# A minibinder for the sulfur reduction protein DsrE

The target was the archaeal sulfur reduction protein DsrE, or possibly one domain of it.

Target sequence: MNLGIILTSGIANSGVNTALKLADAALKKHNVKIFCYEDGVSVTKKGQEPMRNFVNVGNEIEGLINRGLDVMICGSCARARGIKENELINRVRTG

Starting binder: DNPPDVLVRIYDDYLEIFGLEDGEYKPLLEIDKKDKDKVIVYDKNGNPITVPYFDEKVLEKLSENAKKFYKKARKAKKPAELFQ

In silico complex, binder last:
């Protein structure tokens, strides 16, 4: 199965953790793609520091990419938010 | 590149599940993580049905994709189990 996940909200939204857990479970048997739009593009930035009592979304995404997760972001959404291509986690694609 | 067979839109505590049918994404199921006792399913005409519990008569109104996800949603403890 080819599963697509649409993420439109940033790191503070509970939906981000739900999306990561869904991708983690689905990757065991399926092809998984995440499409990040709007504030969702922020989850793919480099340099997210580990913090006590916070999930490090950047580390989680990198681990999932290493297991085959395909991550694509809306390029215009990133530009509107001042996010440059060199600030994205490696292997994140821009559409 | 093949388009996704199933598309899930996630925001806050809501999951919206769509199936690809004849080149169009059609709604199948909506889950509110805060209210696991009911699910919104979509019949073949696209009309929402709120289902608080398993009802075999609802199955007759659903597409095969919607039946699959409805049955899994009834048994799942968390959304990730829908795709295992």
């Amino acid at each position: 199965m080819n599963l697509g996940i649409i993420l439109t909200s940033g790191i503070a939204n509970s939906g981000v953790n739900t999306a990561l857990k869904l991708a983690d479970a689905a990757l065991k048997k399926h092809n998984v793609k995440i499409f990040c739009y709007e504030d969702g593009v922020s989850v793919t930035k480099k340099g997210q520091e580990p913090m006590r009592n916070f999930v490090n979304v950047g580390n989680e995404i990198e681990g999932l990419i290493n297991r085959g997760l395909d991550v694509m972001i809306c390029g215009s959404c990133a530009r509107a938010r001042g996010i440059k291509e060199n600030e994205l986690i490696n292997r994140v694609r821009t559409g | 590149d093949n388009p996704p067979d199933v598309l899930v839109r996630i925001y806050d505590d809501y999951l919206e599940i769509f199936g690809l049918e004849d080149g169009e994404y059609k709604p199948l199921l909506e889950i509110d993580k805060k209210d696991k006792d009911k699910v919104i399913v979509y019949d073949k005409n696209g009309n929402p049905i709120t289902v608080p519990y398993f009802d075999e008569k609802v199955l007759e109104k659903l597409s095969e994709n919607a039946k699959k996800f409805y049955k899994k949603a009834r048994k799942a403890k968390k959304p990730a189990e829908l795709f295992q």

Every structure and binding outcome described here was computed, and none was measured.

## 1. Binder positions 7, 10 and 83

Per the model, binding after p.Leu7Phe, p.Ile10Leu and p.Phe83Trp moved sharply downward relative to the starting design, which remained the incumbent.

In the binder's first strand, Phe7 kept the old packing on target Gly4 and Ile6. Ile10 had bridged target strand residue Ile5 and helix residues Gly15, Thr18 and Ala19. Leu10 lay against the helix alone, at Thr18, Ala19 and Leu22, and lost the backbone hydrogen bond to Ile6. Near the binder's C terminus, Trp83 kept target Met1, Leu3 and Ala26 but lost Leu22 and a backbone bond to His30. Binder Val8 also left Leu22. These hydrophobic sites probably demanded a particular shape, though no substitution could be blamed individually.

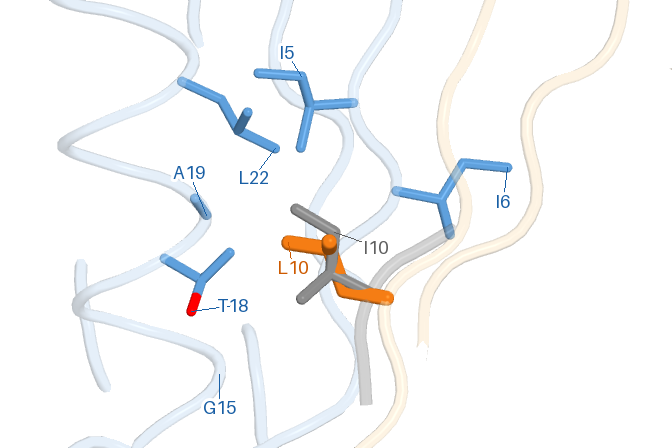
Close-up of p.Ile10Leu near target Ile5, Thr18, Ala19 and Leu22, with the old side chain gray, the new one orange and target residues blue. Each close-up shows one of several predicted models, with close polar atoms joined by dashes; a bond that most other predictions lack is treated as absent in the text.

## 2. Binder positions 10, 13 and 83

Predicted affinity following p.Ile10Gly, p.Asp13Glu and p.Phe83Arg decreased greatly against the incumbent.

The mutant could not be placed reliably on the target. Glycine removed the side chain that had bridged strand and helix, and arginine introduced charge where Phe83 had met a nonpolar patch. Either seemed more disruptive than lengthening loop residue Asp13, which had hydrogen-bonded to target Ser14.

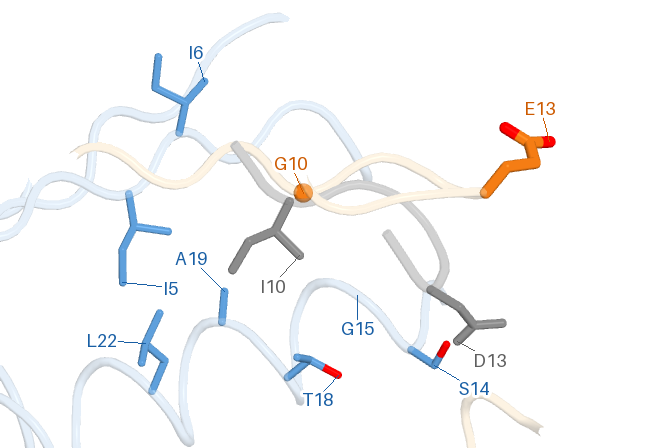
Close-up of p.Ile10Gly and p.Asp13Glu with target Ile5, Ser14, Thr18 and Ala19.

## 3. Binder positions 7 and 13

No appreciable effect on affinity was expected from p.Leu7Trp and p.Asp13Asn, and the incumbent stayed.

Trp7 extended its packing from target Gly4 and Ile6 to Ile5 and Phe35, while binder Pro4 lost Phe35. The large ring may simply have traded one contact for another. Asn13 gave up the hydrogen bond to target Ser14, suggesting that this bond was dispensable.

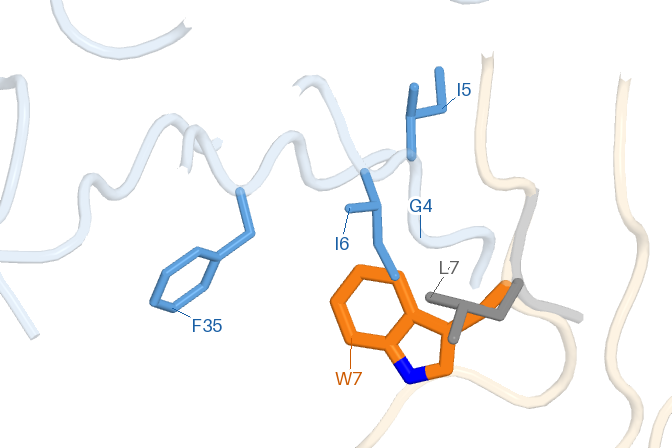
Close-up of p.Leu7Trp with target Gly4, Ile5, Ile6 and Phe35.

## 4. Binder positions 11 and 12

When p.Tyr11Ser and p.Asp12Gln were tried, modelled binding held steady, and neither was retained.

Tyr11 had only grazed target Ser9 and Asn13, and Ser11 made no lasting contact. Asp12 had hydrogen-bonded to target Asn13 and Ser14, whereas Gln12 merely brushed Ser14. Binder Lys33 gained packing on target Thr18. The loop's polar bonds apparently contributed little, perhaps because water could replace them.

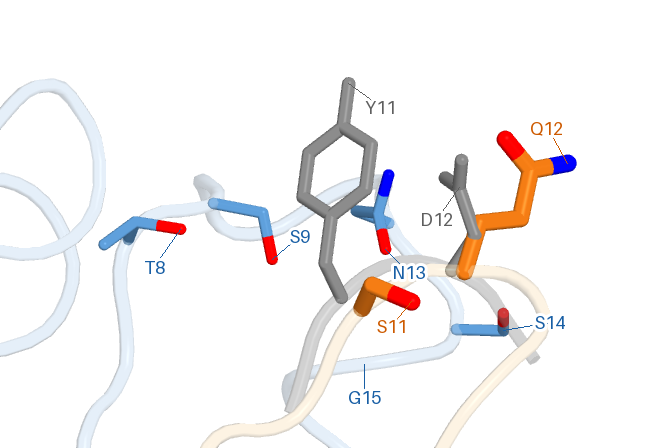
Close-up of p.Asp12Gln and p.Tyr11Ser with target Ser9, Asn13 and Ser14.

## 5. Binder positions 15 and 83

With p.Leu15Ala and p.Phe83Trp, predicted binding moved far below that of the incumbent.

No trustworthy complex emerged. Leu15, in the binder's second strand, had rested on target Thr18, which alanine was probably too short to reach. Tryptophan again enlarged the ring facing target Met1, Leu3, Leu22 and Ala26. Lost packing and poor fit were both plausible causes.

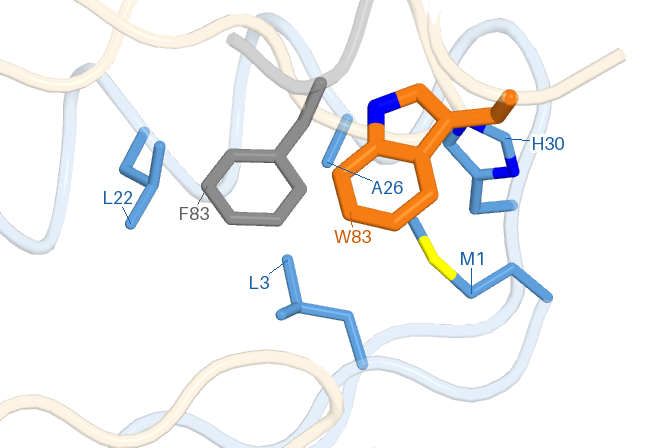
Close-up of p.Phe83Trp, laid onto the earlier design's pose, with target Met1, Leu3, Leu22, Ala26 and His30.

## 6. Binder positions 10 and 79

Computed affinity following p.Ile10Ala and p.Pro79Glu decreased steeply, with the incumbent as reference.

The binding mode became uncertain. Alanine offered only a methyl group where Ile10 had fitted between target strand and helix. Glutamate placed an acid in a binder loop that had lightly touched nonpolar target Leu22. Both could have weakened the hydrophobic seam.

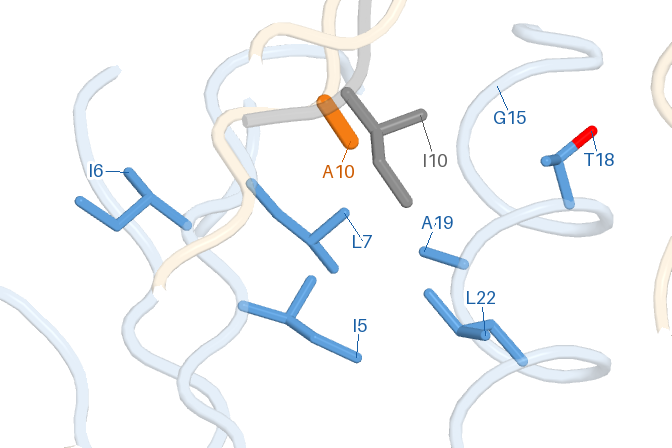
Close-up of p.Ile10Ala with target Ile5, Gly15, Thr18 and Ala19.

## 7. Binder positions 13 and 72

The predicted effect of p.Asp13Lys and p.Lys72Arg on affinity was beneficial, and this mutant became the incumbent.

Lys13 abandoned the bond to target Ser14, and position 72, in the binder's second helix, had no stable target contact before or after. Binder Asp1 gained a salt bridge to target Lys33, while the binder's own Lys33 switched from hydrogen bonding to packing on target Thr18. Binder Val8 lost its packing on target Leu22, and Ile10 its backbone bond to Ile6. These mixed, indirect changes did not readily explain the gain.

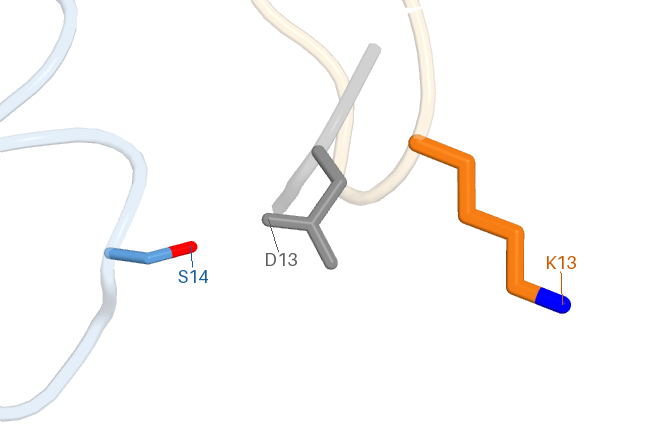
Close-up of p.Asp13Lys with target Ser14.

## 8. Binder positions 15, 35 and 79

When p.Leu15Ile, p.Asp35Asn and p.Pro79Leu were tried, binding dropped far below the incumbent's, per the model.

Leu15 had skimmed target Thr18 and Leu22, but Ile15 skimmed only Thr18. Loop position 35 stayed clear of the target. Leu79 packed on target Met1, whereas proline had grazed Leu22. Binder Val8 regained Leu22, but the Asp1 salt bridge disappeared, as did the packing of Ile10 on target Ile5 and of binder Lys33 on Thr18. Altered branching at 15 or the loss of proline's rigidity may have shifted the binder.

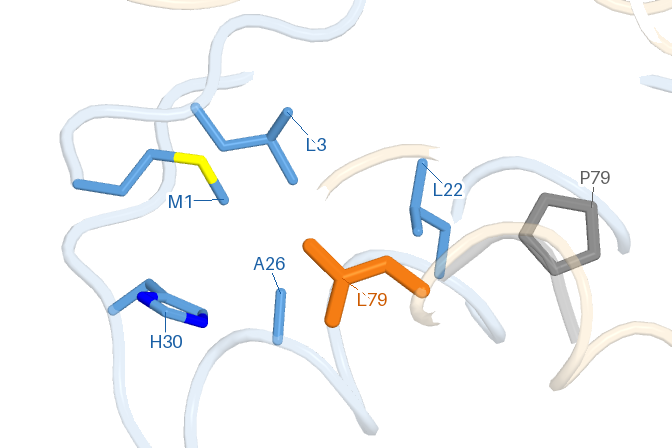
Close-up of p.Pro79Leu, with the old binder laid onto the new pose, near target Met1, Leu3 and Leu22.

## 9. Binder positions 2, 10 and 83

Per the model, binding after p.Asn2Tyr, p.Ile10Thr and p.Phe83Met moved steeply downward from the incumbent's level.

The prediction gave no dependable arrangement. Asn2, near the binder's N terminus, had made a backbone hydrogen bond with target Lys33. Thr10 preserved isoleucine's branching but was smaller and polar, while Met83 was nonpolar but lacked a flat ring. Partial resemblance was perhaps insufficient at these sites.

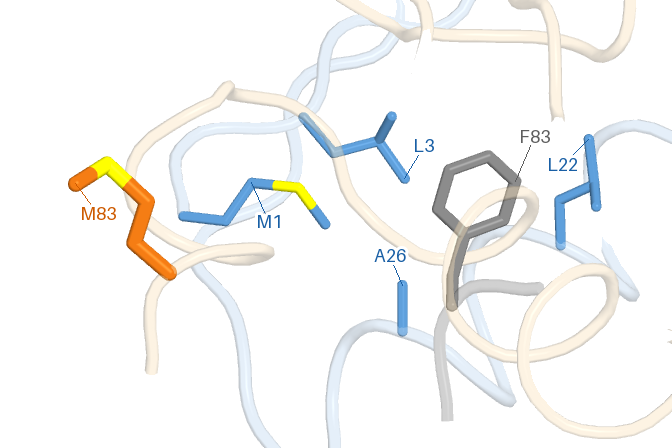
Close-up of p.Phe83Met, laid onto the earlier design's pose, with target Met1, Leu3, Leu22 and Ala26.

## 10. Binder positions 5 and 33

Predicted affinity following p.Asp5Ser and p.Lys33Arg decreased relative to the incumbent.

Ser5, just before the first strand, preserved aspartate's hydrogen bonds to the backbone of target Asn2. In another binder loop, Arg33 replaced packing on target Thr18 with hydrogen bonds to Ser14 and Thr18. Binder Pro4 gained target Leu3. The contacts did not account for the decline.

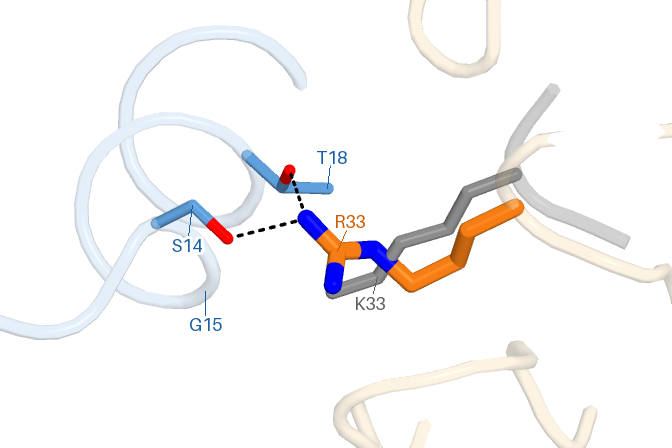
Close-up of p.Lys33Arg with target Ser14, Gly15 and Thr18.

## 11. Binder positions 5, 6 and 9

The expected effect of p.Asp5Tyr, p.Val6Ala and p.Arg9Ala on affinity was strongly detrimental compared with the incumbent.

No credible docking was found. Asp5 and Val6 had paired with the target backbone at Asn2 and Gly4. Val6 had also packed on target Met1 and Leu3, and Arg9 on Ile6. Alanine shortens these side chains and favors strands less than valine does, so the pairing may have lost support. The bulky Tyr5 could also have contributed.

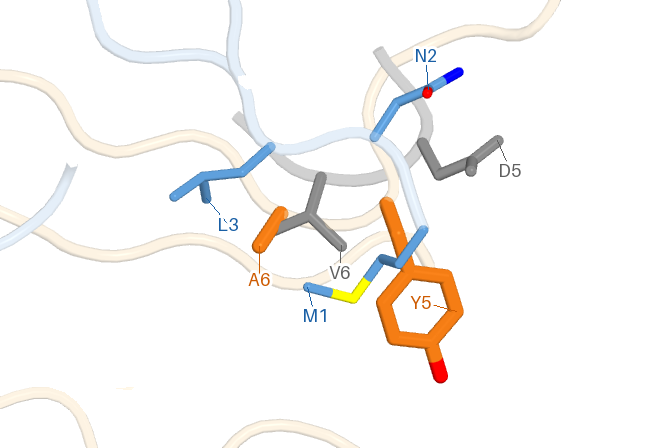
Close-up of p.Val6Ala and p.Asp5Tyr with target Met1, Asn2 and Leu3.

## 12. Binder positions 33 and 53

When p.Lys33Arg and p.Tyr53Lys were tried, modelled binding held about level, leaving the incumbent in place.

Arg33 again exchanged packing on target Thr18 for hydrogen bonding, this time without Ser14. Neither residue at loop position 53 engaged the target. Arginine therefore seemed tolerable at 33, but its hydrogen bonds had brought no evident advantage in either mutant.

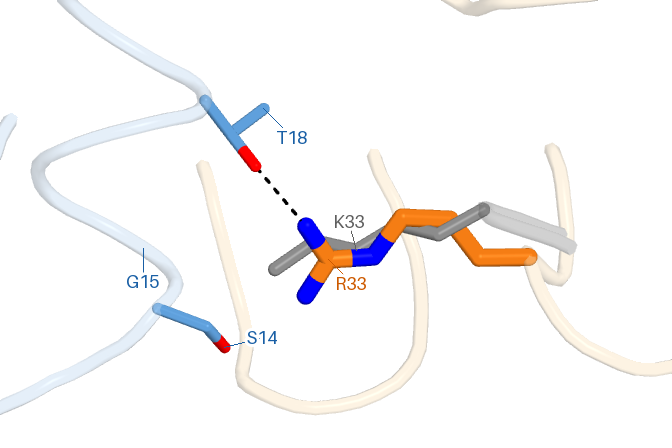
Close-up of p.Lys33Arg with target Ser14, Gly15 and Thr18.

## 13. Binder positions 8, 15 and 33

After p.Val8Phe, p.Leu15Ala and p.Lys33Met, computed binding moved markedly downward relative to the incumbent.

Phe8 kept valine's backbone bonds to target Gly4 and Ile6 and added packing on Leu3, Ile5 and Leu22. Ala15 and Met33 both lost touch with the target helix. Binder Pro4 and Pro79 gained target Leu3 and Thr18 respectively, and Ile10 recovered its backbone bond to Ile6, but Phe83 lost its bond to His30. The new ring may have crowded the seam, or failed to offset the shortening of Leu15.

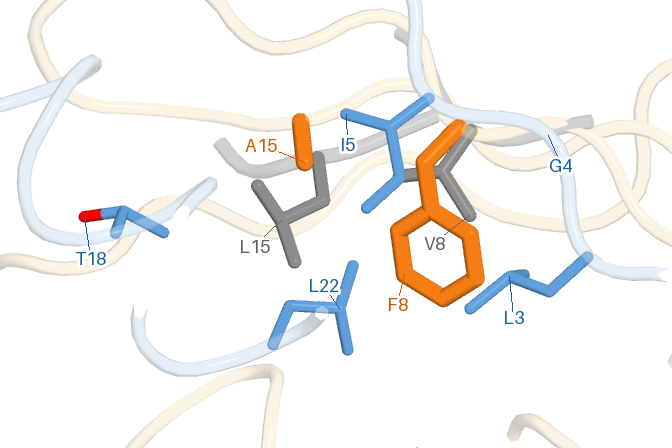
Close-up of p.Val8Phe and p.Leu15Ala with target Leu3, Ile5, Thr18 and Leu22.

## 14. Binder positions 4 and 54

Predicted affinity following p.Pro4Phe and p.Phe54Asp decreased greatly against the incumbent.

Pro4 had packed on target Gly4 and Phe35, and Phe4 spread further onto Asn2, Leu3 and Lys33. Binder Asp5 gained target Met1, and Ile10 its backbone bond to Ile6. However, binder Asp1 and Asn2 released target Lys33, and binder Lys33 left Thr18. Loop position 54 never held the target, so any harm from aspartate there probably arose within the binder's own fold.

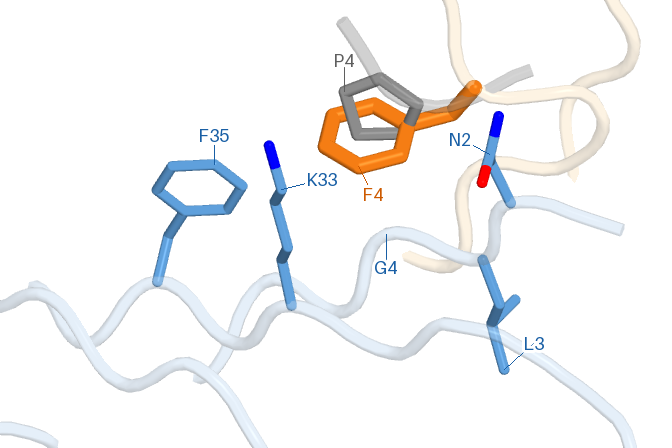
Close-up of p.Pro4Phe with target Asn2, Leu3, Gly4, Lys33 and Phe35.

## 15. Binder positions 5, 52 and 69

The modelled effect of p.Asp5Ser, p.Pro52Ser and p.Phe69Leu on affinity was beneficial, and this mutant replaced the incumbent.

Ser5 again preserved the bonds to target Asn2, and loop position 52 stayed off the interface. In the second helix, Leu69 gave up phenylalanine's faint contact with target Met1. Binder Leu15 now packed on target Leu22, while Ile10 lost Ile5 and Gly15. Because Ser5 had also accompanied a decline in mutant 10, a subtle reseating through positions 52 or 69 was plausible, though unproven.

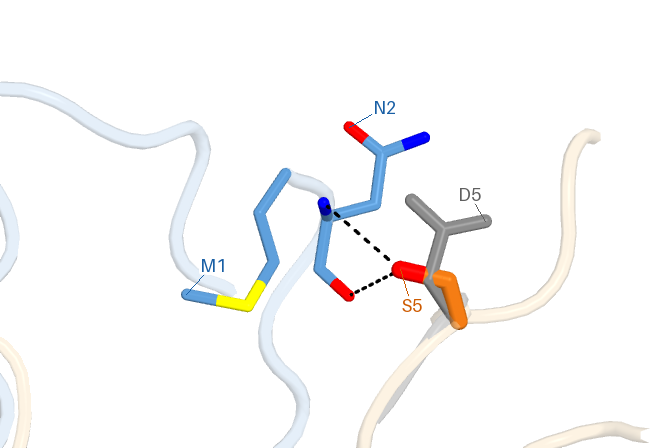
Close-up of p.Asp5Ser with target Met1 and Asn2.

## 16. Binder positions 8, 80 and 84

When p.Val8Ala, p.Ala80Arg and p.Gln84Asp were tried, predicted binding dropped, and the incumbent stood.

Ala8 kept the backbone bonds to target Gly4 and Ile6. In the binder's tail, Arg80 turned glancing contacts with target Lys21, Leu22 and Ala25 into packing, but brought its positive charge near that of Lys21. Gln84 had brushed target Ala25 and Lys29, and Asp84 made a backbone hydrogen bond with Lys29. Binder Ile10 regained target Ile5 and binder Lys33 bonded to Thr18, but Leu15 lost Leu22. Repulsion and looser hydrophobic packing may have outweighed the gains.

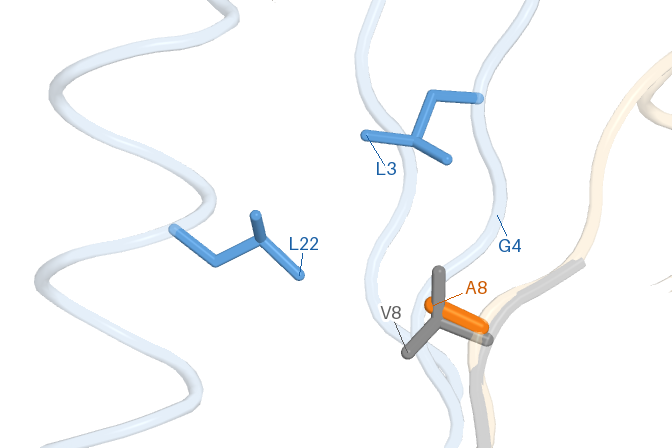
Close-up of p.Val8Ala with target Leu3, Gly4 and Leu22.

## The resulting design

Mutant 15 was the best overall, with a confidently modelled interface and far better predicted binding than the start. It carried p.Asp5Ser, p.Asp13Lys, p.Pro52Ser, p.Phe69Leu and p.Lys72Arg.

Final binder: DNPPSVLVRIYDKYLEIFGLEDGEYKPLLEIDKKDKDKVIVYDKNGNPITVSYFDEKVLEKLSENAKKLYKRARKAKKPAELFQ

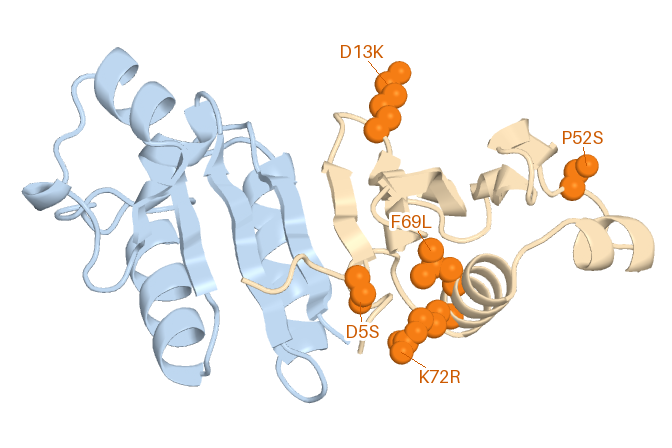
The final complex, with the target pale blue, the binder pale orange and side chains differing from the start as orange spheres.

## What the target asked of a binder

The predictions favored a strand paired with target Asn2, Gly4 and Ile6 through the backbone of binder Ser5, Val6 and Val8. Small polar residues suited position 5, and compact, branched valines suited 6 and 8. Alongside, binder Pro4 covered target Gly4 and Phe35, Leu7 covered Gly4 and Ile6, and Arg9 lay on Ile6. Position 7 also tolerated tryptophan.

They also favored closely fitted hydrophobic side chains: binder Ile10 on target Thr18 and Ala19, Leu15 on Leu22, and Phe83 on Met1 and Leu3, with its backbone bonded to His30. Every mutant altering any of these fared far worse in prediction, although always with other substitutions present.

The predictions argued against shrinking, reshaping or adding polarity to those anchors, and more tentatively against bulky rings at binder positions 4 and 8 or positive charge beside target Lys21. The binder loop at 11 to 13 was comparatively permissive. Extra contacts alone did not signal improvement, and the predicted gains came from peripheral substitutions that left the anchoring residues in place.